# Antibody recognition of a bacterial clan AA aspartic protease

The target was a bacterial clan AA aspartic protease, possibly a single domain of it: MIHGNVFGLQAQINLIICLSEPANIEIECVVDTGFEGFLTLPPVVITELGLPYIARIDANLADNSSIGVNVHLATILWQGIEREVAVLAMGSRPLIGTALLADYHLSIDFCDGGTVIVDDIL

The starting binder was an antibody Fv: VH: QVQLVQSGAEVKKPGASVKVSCKAFGYTGDDYVYHWVRQAPGQGLEWVGWIEVDDGSTRYAQKFQGRVTMTRDTSISTAYMELSRLRSDDTAVYYCARRRLYLPNKGVSWGQGTMVTVSS VL: DIQMTQSPSSVSASVGDRVTIACQASQYVSTSLNWYQQRPGKAPQLLIYAASFLYSGVPSRFSGSGSGTDFTLTINSLQPEDFATYYCQQRFRYPYTFGGGTKLEIK

Co-folded model of the target and the binder:
Amino acid sequence: MIHGNVFGLQAQINLIICLSEPANIEIECVVDTGFEGFLTLPPVVITELGLPYIARIDANLADNSSIGVNVHLATILWQGIEREVAVLAMGSRPLIGTALLADYHLSIDFCDGGTVIVDDIL
Amino acid sequence: QVQLVQSGAEVKKPGASVKVSCKAFGYTGDDYVYHWVRQAPGQGLEWVGWIEVDDGSTRYAQKFQGRVTMTRDTSISTAYMELSRLRSDDTAVYYCARRRLYLPNKGVSWGQGTMVTVSS
Amino acid sequence: DIQMTQSPSSVSASVGDRVTIACQASQYVSTSLNWYQQRPGKAPQLLIYAASFLYSGVPSRFSGSGSGTDFTLTINSLQPEDFATYYCQQRFRYPYTFGGGTKLEIK
């Protein structure tokens, strides 16, 4: 079970990224159910954390245009377990997408300080 | 490396305002958040609020809402906290602390503190 | 507001000792808990984040554990430079409240 909070009507969850170098790092993410991938990070954050490049893809934007996006590899703690995920180098803030939420129940109370819960489907 | 240098000590009367500055030396980009934390003499720590440098967004502890204003001037890498309608129980050392935007445990630095004394 | 209760309020120990400091939250805070060290006359310094992860440059004799409402900071093999006051802080819900502090004194 993962907990987070709503701030400014954004459902926020913090992740731990597991790094081989100095230490694990905490990252503040917003849950975005409109994003079908695992995780996005701003390119500057990816560079700073040294996340390995694995691919470049075309991503479609809401206006039907497309952009080239680099894909990097990250290991995160998810539900207490290390998990390798694809990270898209895009956007101005970290986003958690539905690929990471797959097979989990997401509960959000949309008020200031409201609870965010990612739990097993029972 | 970064160093945060705060403005000097202040003595104020009840009802006055104070503005504390926190200037960063070293890396000065827009990808930082400044927290403000205060400590009354002989007491523990109290969180006042934060400001995001990139867009100037703020969040304040409710007890300070309406009395505190946090601002920044990106051209001189300086964050400010202004507290108005001062009371004797606002007497404290006021600290700024900086960390990376979205990486709350990265690039963490503290200023040396600014003593604000409110006495009648 | 989430109240953070630290115990003990002070502790005396010798160099080489193992010291454990407790922090209890009045409400669930997940693992969103930091530990800080404050030496006399100095600003606080981050020691532990997310309940159990060492901040960069912090010696491995420090460790943190816990989740939910009950947390501990442990110092193994106490050193003279560890003489300080220690604070927990929850970062789960605004306002980000601190514990009352634990003053560590060397005998």

The site combined acidic residues (Glu26, Glu28, Glu48, Asp112) with hydrophobic ones (Phe7, Ile16, Ile25, Ile27, Val45). The antibody's CDR-H3 loop lay along the strand from Ile25 to Glu28. Antibody residues are marked VH or VL and numbered sequentially along each chain; unmarked residues are the target's. All complexes were modeled and all binding outcomes predicted from them, not measured.

## Design 1

With VH R59H, VH N105R and VL R93H, the antibody was predicted to bind far worse than the start. The original residues had formed a salt bridge to Asp112 and hydrogen bonds to Glu26, Asn5 and Gly113. The variant could not be placed reliably, so its contacts remained unknown.

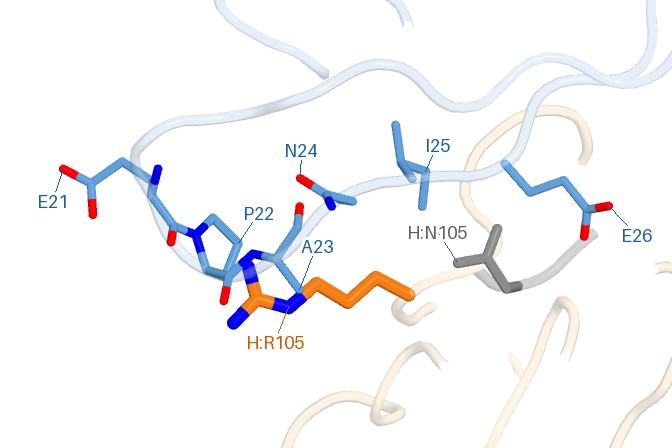
VH N105R, laid onto the earlier design's pose near Asn24, Ile25 and Glu26, with the old side chain gray, the new orange and target residues blue. Throughout, dashed lines are the polar contacts of just the one model drawn; the text follows the consensus of the predictions, so the two can differ.

## Design 2

VH R59K, VL F53M and VL Y96K came out far behind the start in the prediction. VH Lys59 kept the Asp112 salt bridge, but VL Met53 lacked the phenylalanine's contact with Ile16. VL Lys96 grazed Asn5, which lost its hydrogen bonds to VL Phe92 and VL Arg93. A new salt bridge from VL Arg91 to Glu26 apparently did not compensate.

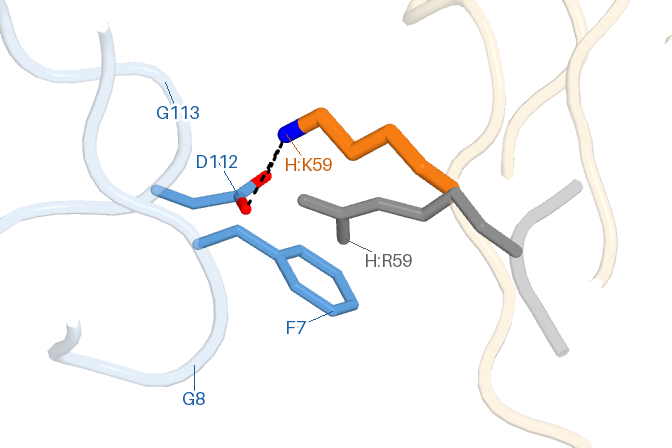
VH R59K beside Phe7 and Asp112.

## Design 3

Together, VH R100Y and VL F92T were predicted to diminish binding. At Glu48, a salt bridge became a hydrogen bond with packing. VL Phe92 had rested against His3, Gly4 and Asn5, whereas the smaller threonine only brushed Asn5. Lost charge pairing, lost aromatic surface or both may have mattered.

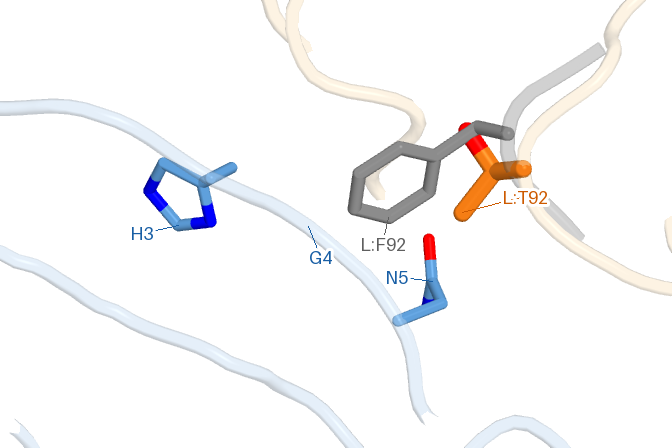
VL F92T beside His3, Gly4 and Asn5.

## Design 4

The substitutions VH R59K, VH R100Q and VH L103K greatly diminished predicted binding, and no dependable pose emerged. VH Leu103 had nestled against Ile27 and Val45, a nonpolar patch probably ill suited to lysine. Glutamine also lacked the charge that had paired VH Arg100 with Glu48.

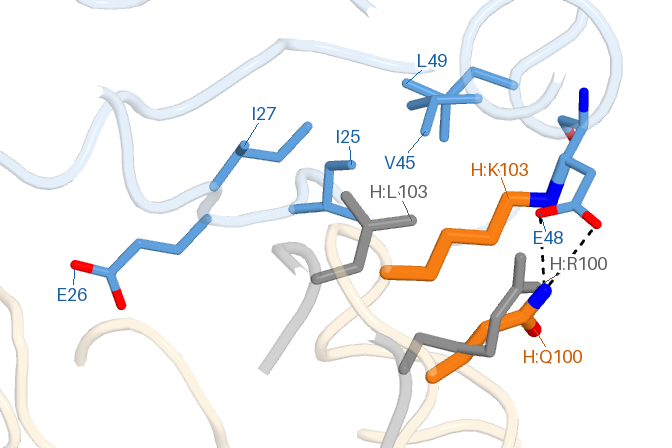
VH L103K and VH R100Q near Ile27, Val45 and Glu48.

## Design 5

A design bearing VH N105R, VL Y49K and VL F53Y was predicted to bind far worse. VH Asn105 and VL Tyr49 had hydrogen-bonded to the backbone of Glu26 and Asn24, respectively. Long, charged replacements may have fitted poorly there, but the pose was too uncertain to tell.

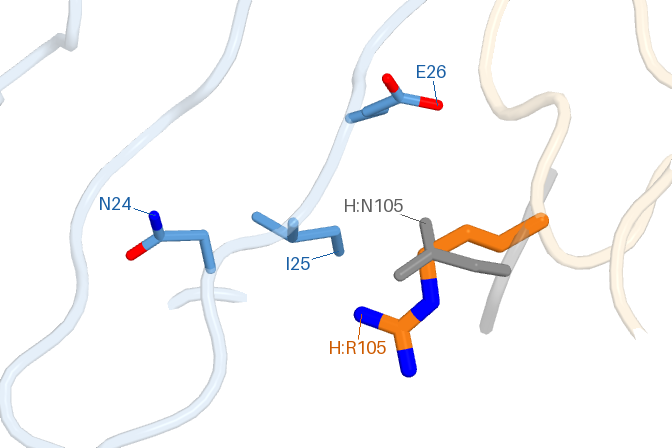
VH N105R near Asn24, Ile25 and Glu26.

## Design 6

The prediction put VH R59N, VL Y28N and VL Y49R far behind the start. They removed the arginine paired with Asp112 and the tyrosines lying against His3 and Glu26. Without a trustworthy model of the complex, the replacements' contacts could not be read.

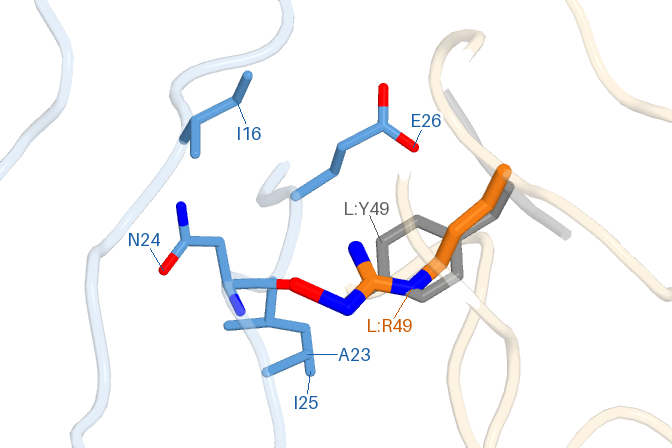
VL Y49R near Ile16, Asn24 and Glu26.

## Design 7

VH R99T, VH Y102W and VL S30Q came out behind in the prediction. Threonine gave up the salt bridge to Glu28. Tryptophan kept the backbone hydrogen bond to Glu28 and reached Pro42, but lost tyrosine's hydrogen bond to the Ser92 backbone. VL Gln30 bonded to the backbone of His3, which serine had scarcely reached, yet these additions brought no net gain.

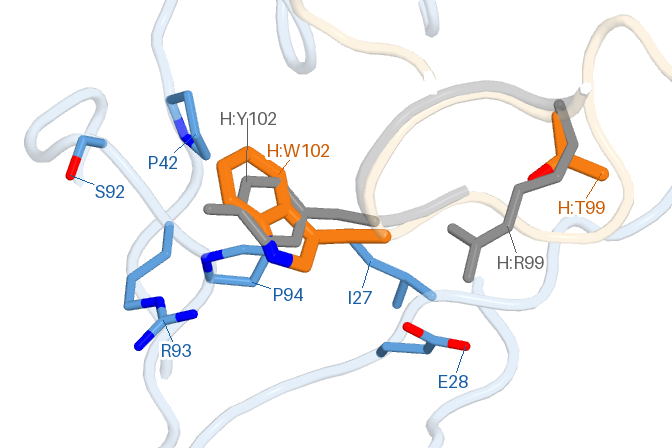
VH Y102W and VH R99T near Glu28, Pro42 and Ser92.

## Design 8

Combining VH R99T, VH N105G and VL F53Y was predicted to diminish binding, leaving the start as the best design so far. VL Tyr53 preserved the packing against Ile16 and Asn24. VH Thr99 lost the Glu28 salt bridge, although VL Arg91 formed one instead. Glycine lost VH Asn105's hold on Glu26, a plausible cost.

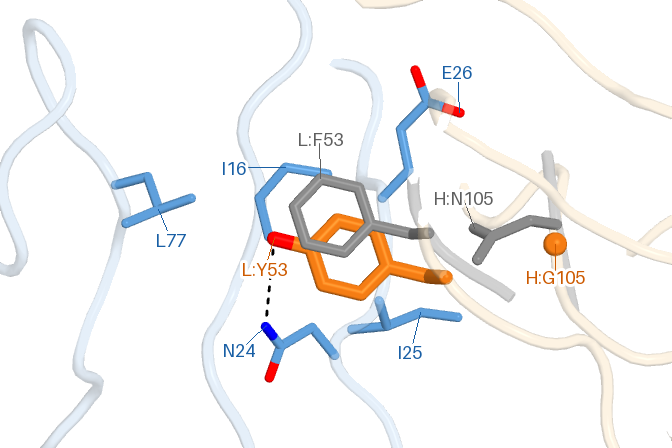
VL F53Y and VH N105G near Ile16, Asn24 and Glu26.

## Design 9

VL Y55Q and VL R93N came out ahead in the prediction and were carried forward. VL position 55 made no lasting target contact with either side chain. VL Asn93 settled against Phe7, giving up arginine's hydrogen bonds to Asn5 and Gly113, and VL Phe92 lost its backbone bond to Asn5. Those bonds thus seemed dispensable, though the contacts did not clearly explain the gain.

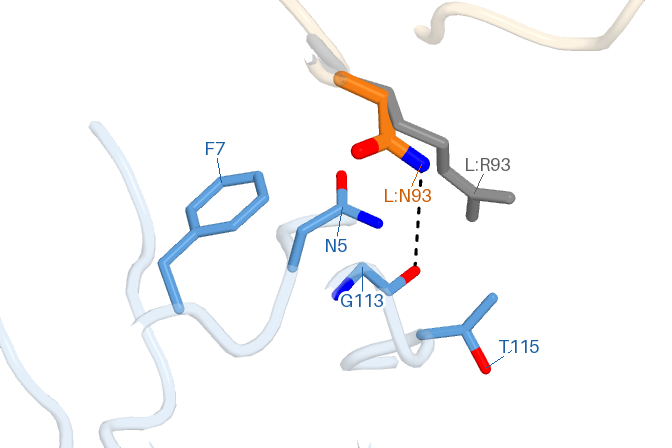
VL R93N among Asn5, Phe7 and Gly113.

## Design 10

Adding VH D31E, VH P104E and VL Y94L gave a design predicted to bind worse than design 9. VH Glu31 still skimmed Val44, and VL Leu94 still met Phe7. Unlike proline, VH Glu104 made a backbone hydrogen bond to Glu26, but it brought negative charge close to Glu28, whose salt bridge to VH Arg99 disappeared. Repulsion probably contributed.

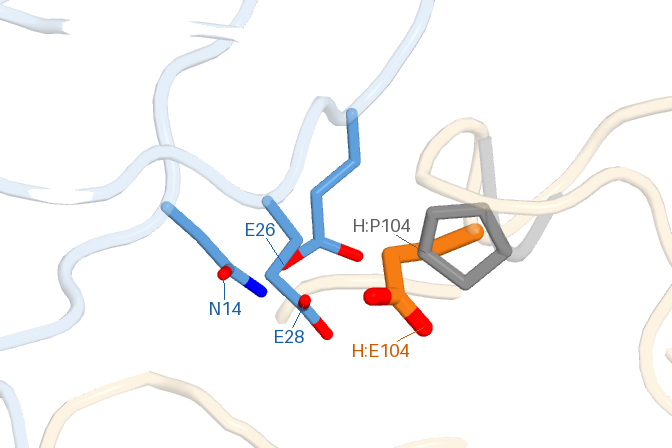
VH P104E near Glu26 and Glu28.

## Design 11

The single substitution VH K106Y was predicted to boost binding over design 9, giving a new best design so far. Lysine's salt bridge with Glu48 gave way to tyrosine packing against Ile25, which VH Leu103 now also contacted. Covering this hydrophobic residue was apparently worth more than the charge pair, perhaps because VH Arg100 already engaged Glu48.

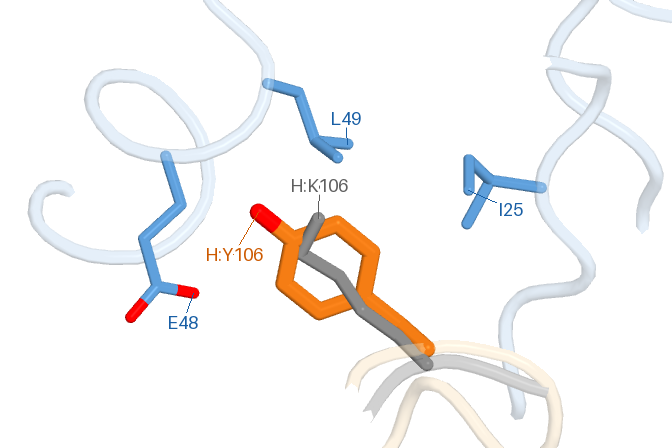
VH K106Y near Ile25, Glu48 and Leu49.

## Design 12

With VH R100Y, VH Y102K and VL Y28Q, the antibody fell far behind design 11 in the prediction. The Glu48 salt bridge was lost, and VL Gln28 hardly reached His3, the tyrosine's former partner. VH Lys102 kept the backbone bond to Glu28 but lost contact with Ser92 and placed positive charge beside Arg93, a likely source of repulsion.

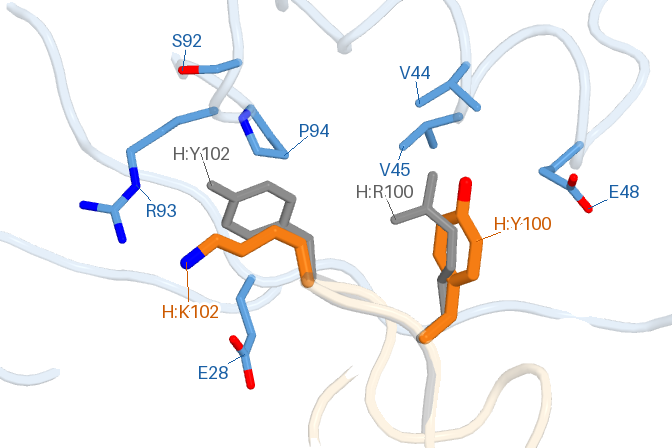
VH Y102K and VH R100Y near Glu28, Glu48 and Arg93.

## Design 13

Against design 11, VH R99N, VH P104L and VL F53Y were predicted to boost binding, and all were kept. The Glu28 salt bridge, VH Tyr102's hydrogen bond to Ser92 and VL position 53's contact with Leu77 were lost. However, VH Leu104, having the amide hydrogen that proline lacks, bonded backbone to backbone with Glu26. Gaining this bond without glutamate's charge may have helped, although no design isolated it.

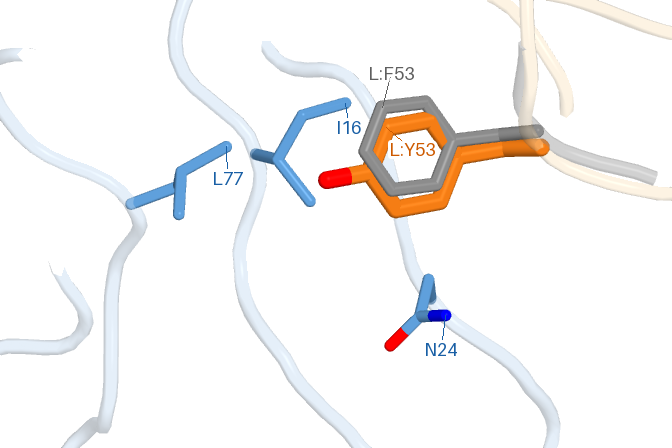
VL F53Y near Ile16, Asn24 and Leu77.

## Design 14

VH R59Y, VH N105G and VL Y49F yielded a design predicted to bind far worse than design 13. The Asp112 salt bridge vanished, as did VH Asn105's hydrogen bonds to the Asn24 and Glu26 backbone. VL Phe49 lay against Ile16, Ile25 and Glu26 but had no hydroxyl to bond with Asn24. Broader packing seemingly could not replace these polar contacts.

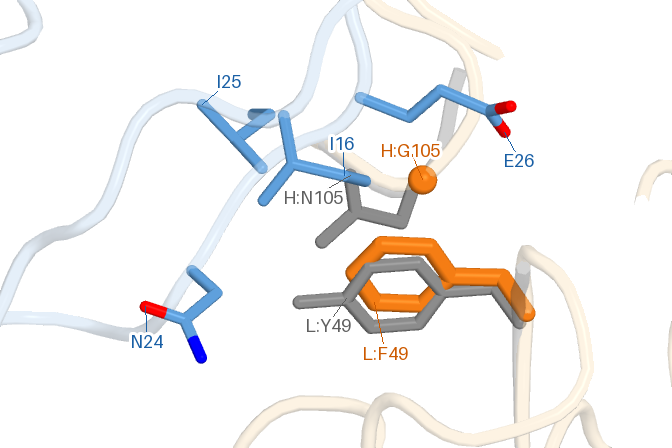
VL Y49F and VH N105G near Ile16, Asn24 and Glu26.

## What the predictions favored

Design 13 was the best overall, predicted to bind far better than the start. It carried VH R99N, P104L and K106Y with VL F53Y, Y55Q and R93N.

Its sequence was: VH: QVQLVQSGAEVKKPGASVKVSCKAFGYTGDDYVYHWVRQAPGQGLEWVGWIEVDDGSTRYAQKFQGRVTMTRDTSISTAYMELSRLRSDDTAVYYCARNRLYLLNYGVSWGQGTMVTVSS VL: DIQMTQSPSSVSASVGDRVTIACQASQYVSTSLNWYQQRPGKAPQLLIYAASYLQSGVPSRFSGSGSGTDFTLTINSLQPEDFATYYCQQRFNYPYTFGGGTKLEIK

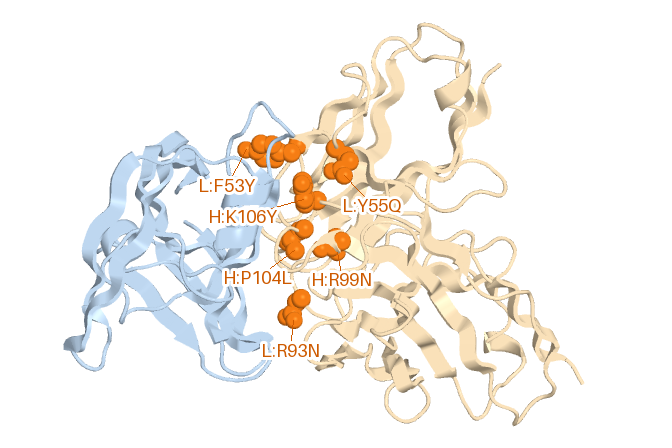
The whole final complex, with the target pale blue, the binder pale orange and side chains differing from the start as orange spheres.

CDR-H3 carried the modeled interface. The predictions favored backbone pairing with Glu26 and Glu28 through an uncharged VH Leu104 and VH Tyr102, and hydrophobic cover for Ile25, Ile27 and Val45 from VH Leu103 and VH Tyr106. Only VH K106Y was tested alone, so the other preferences were inferred from combinations.

Around this core, favored designs kept VH Arg59 and VH Arg100 opposite Asp112 and Glu48, hydrogen-bonding side chains at VH Asn105 and VL Tyr49, and aromatic rings at VL positions 28, 53, 92 and 94. Positive charge was dispensable at VH 99, VH 106 and VL 93. The predictions disfavored combinations that removed the retained polar contacts, put charge on the hydrophobic patch, or set like charges beside Glu28 or Arg93.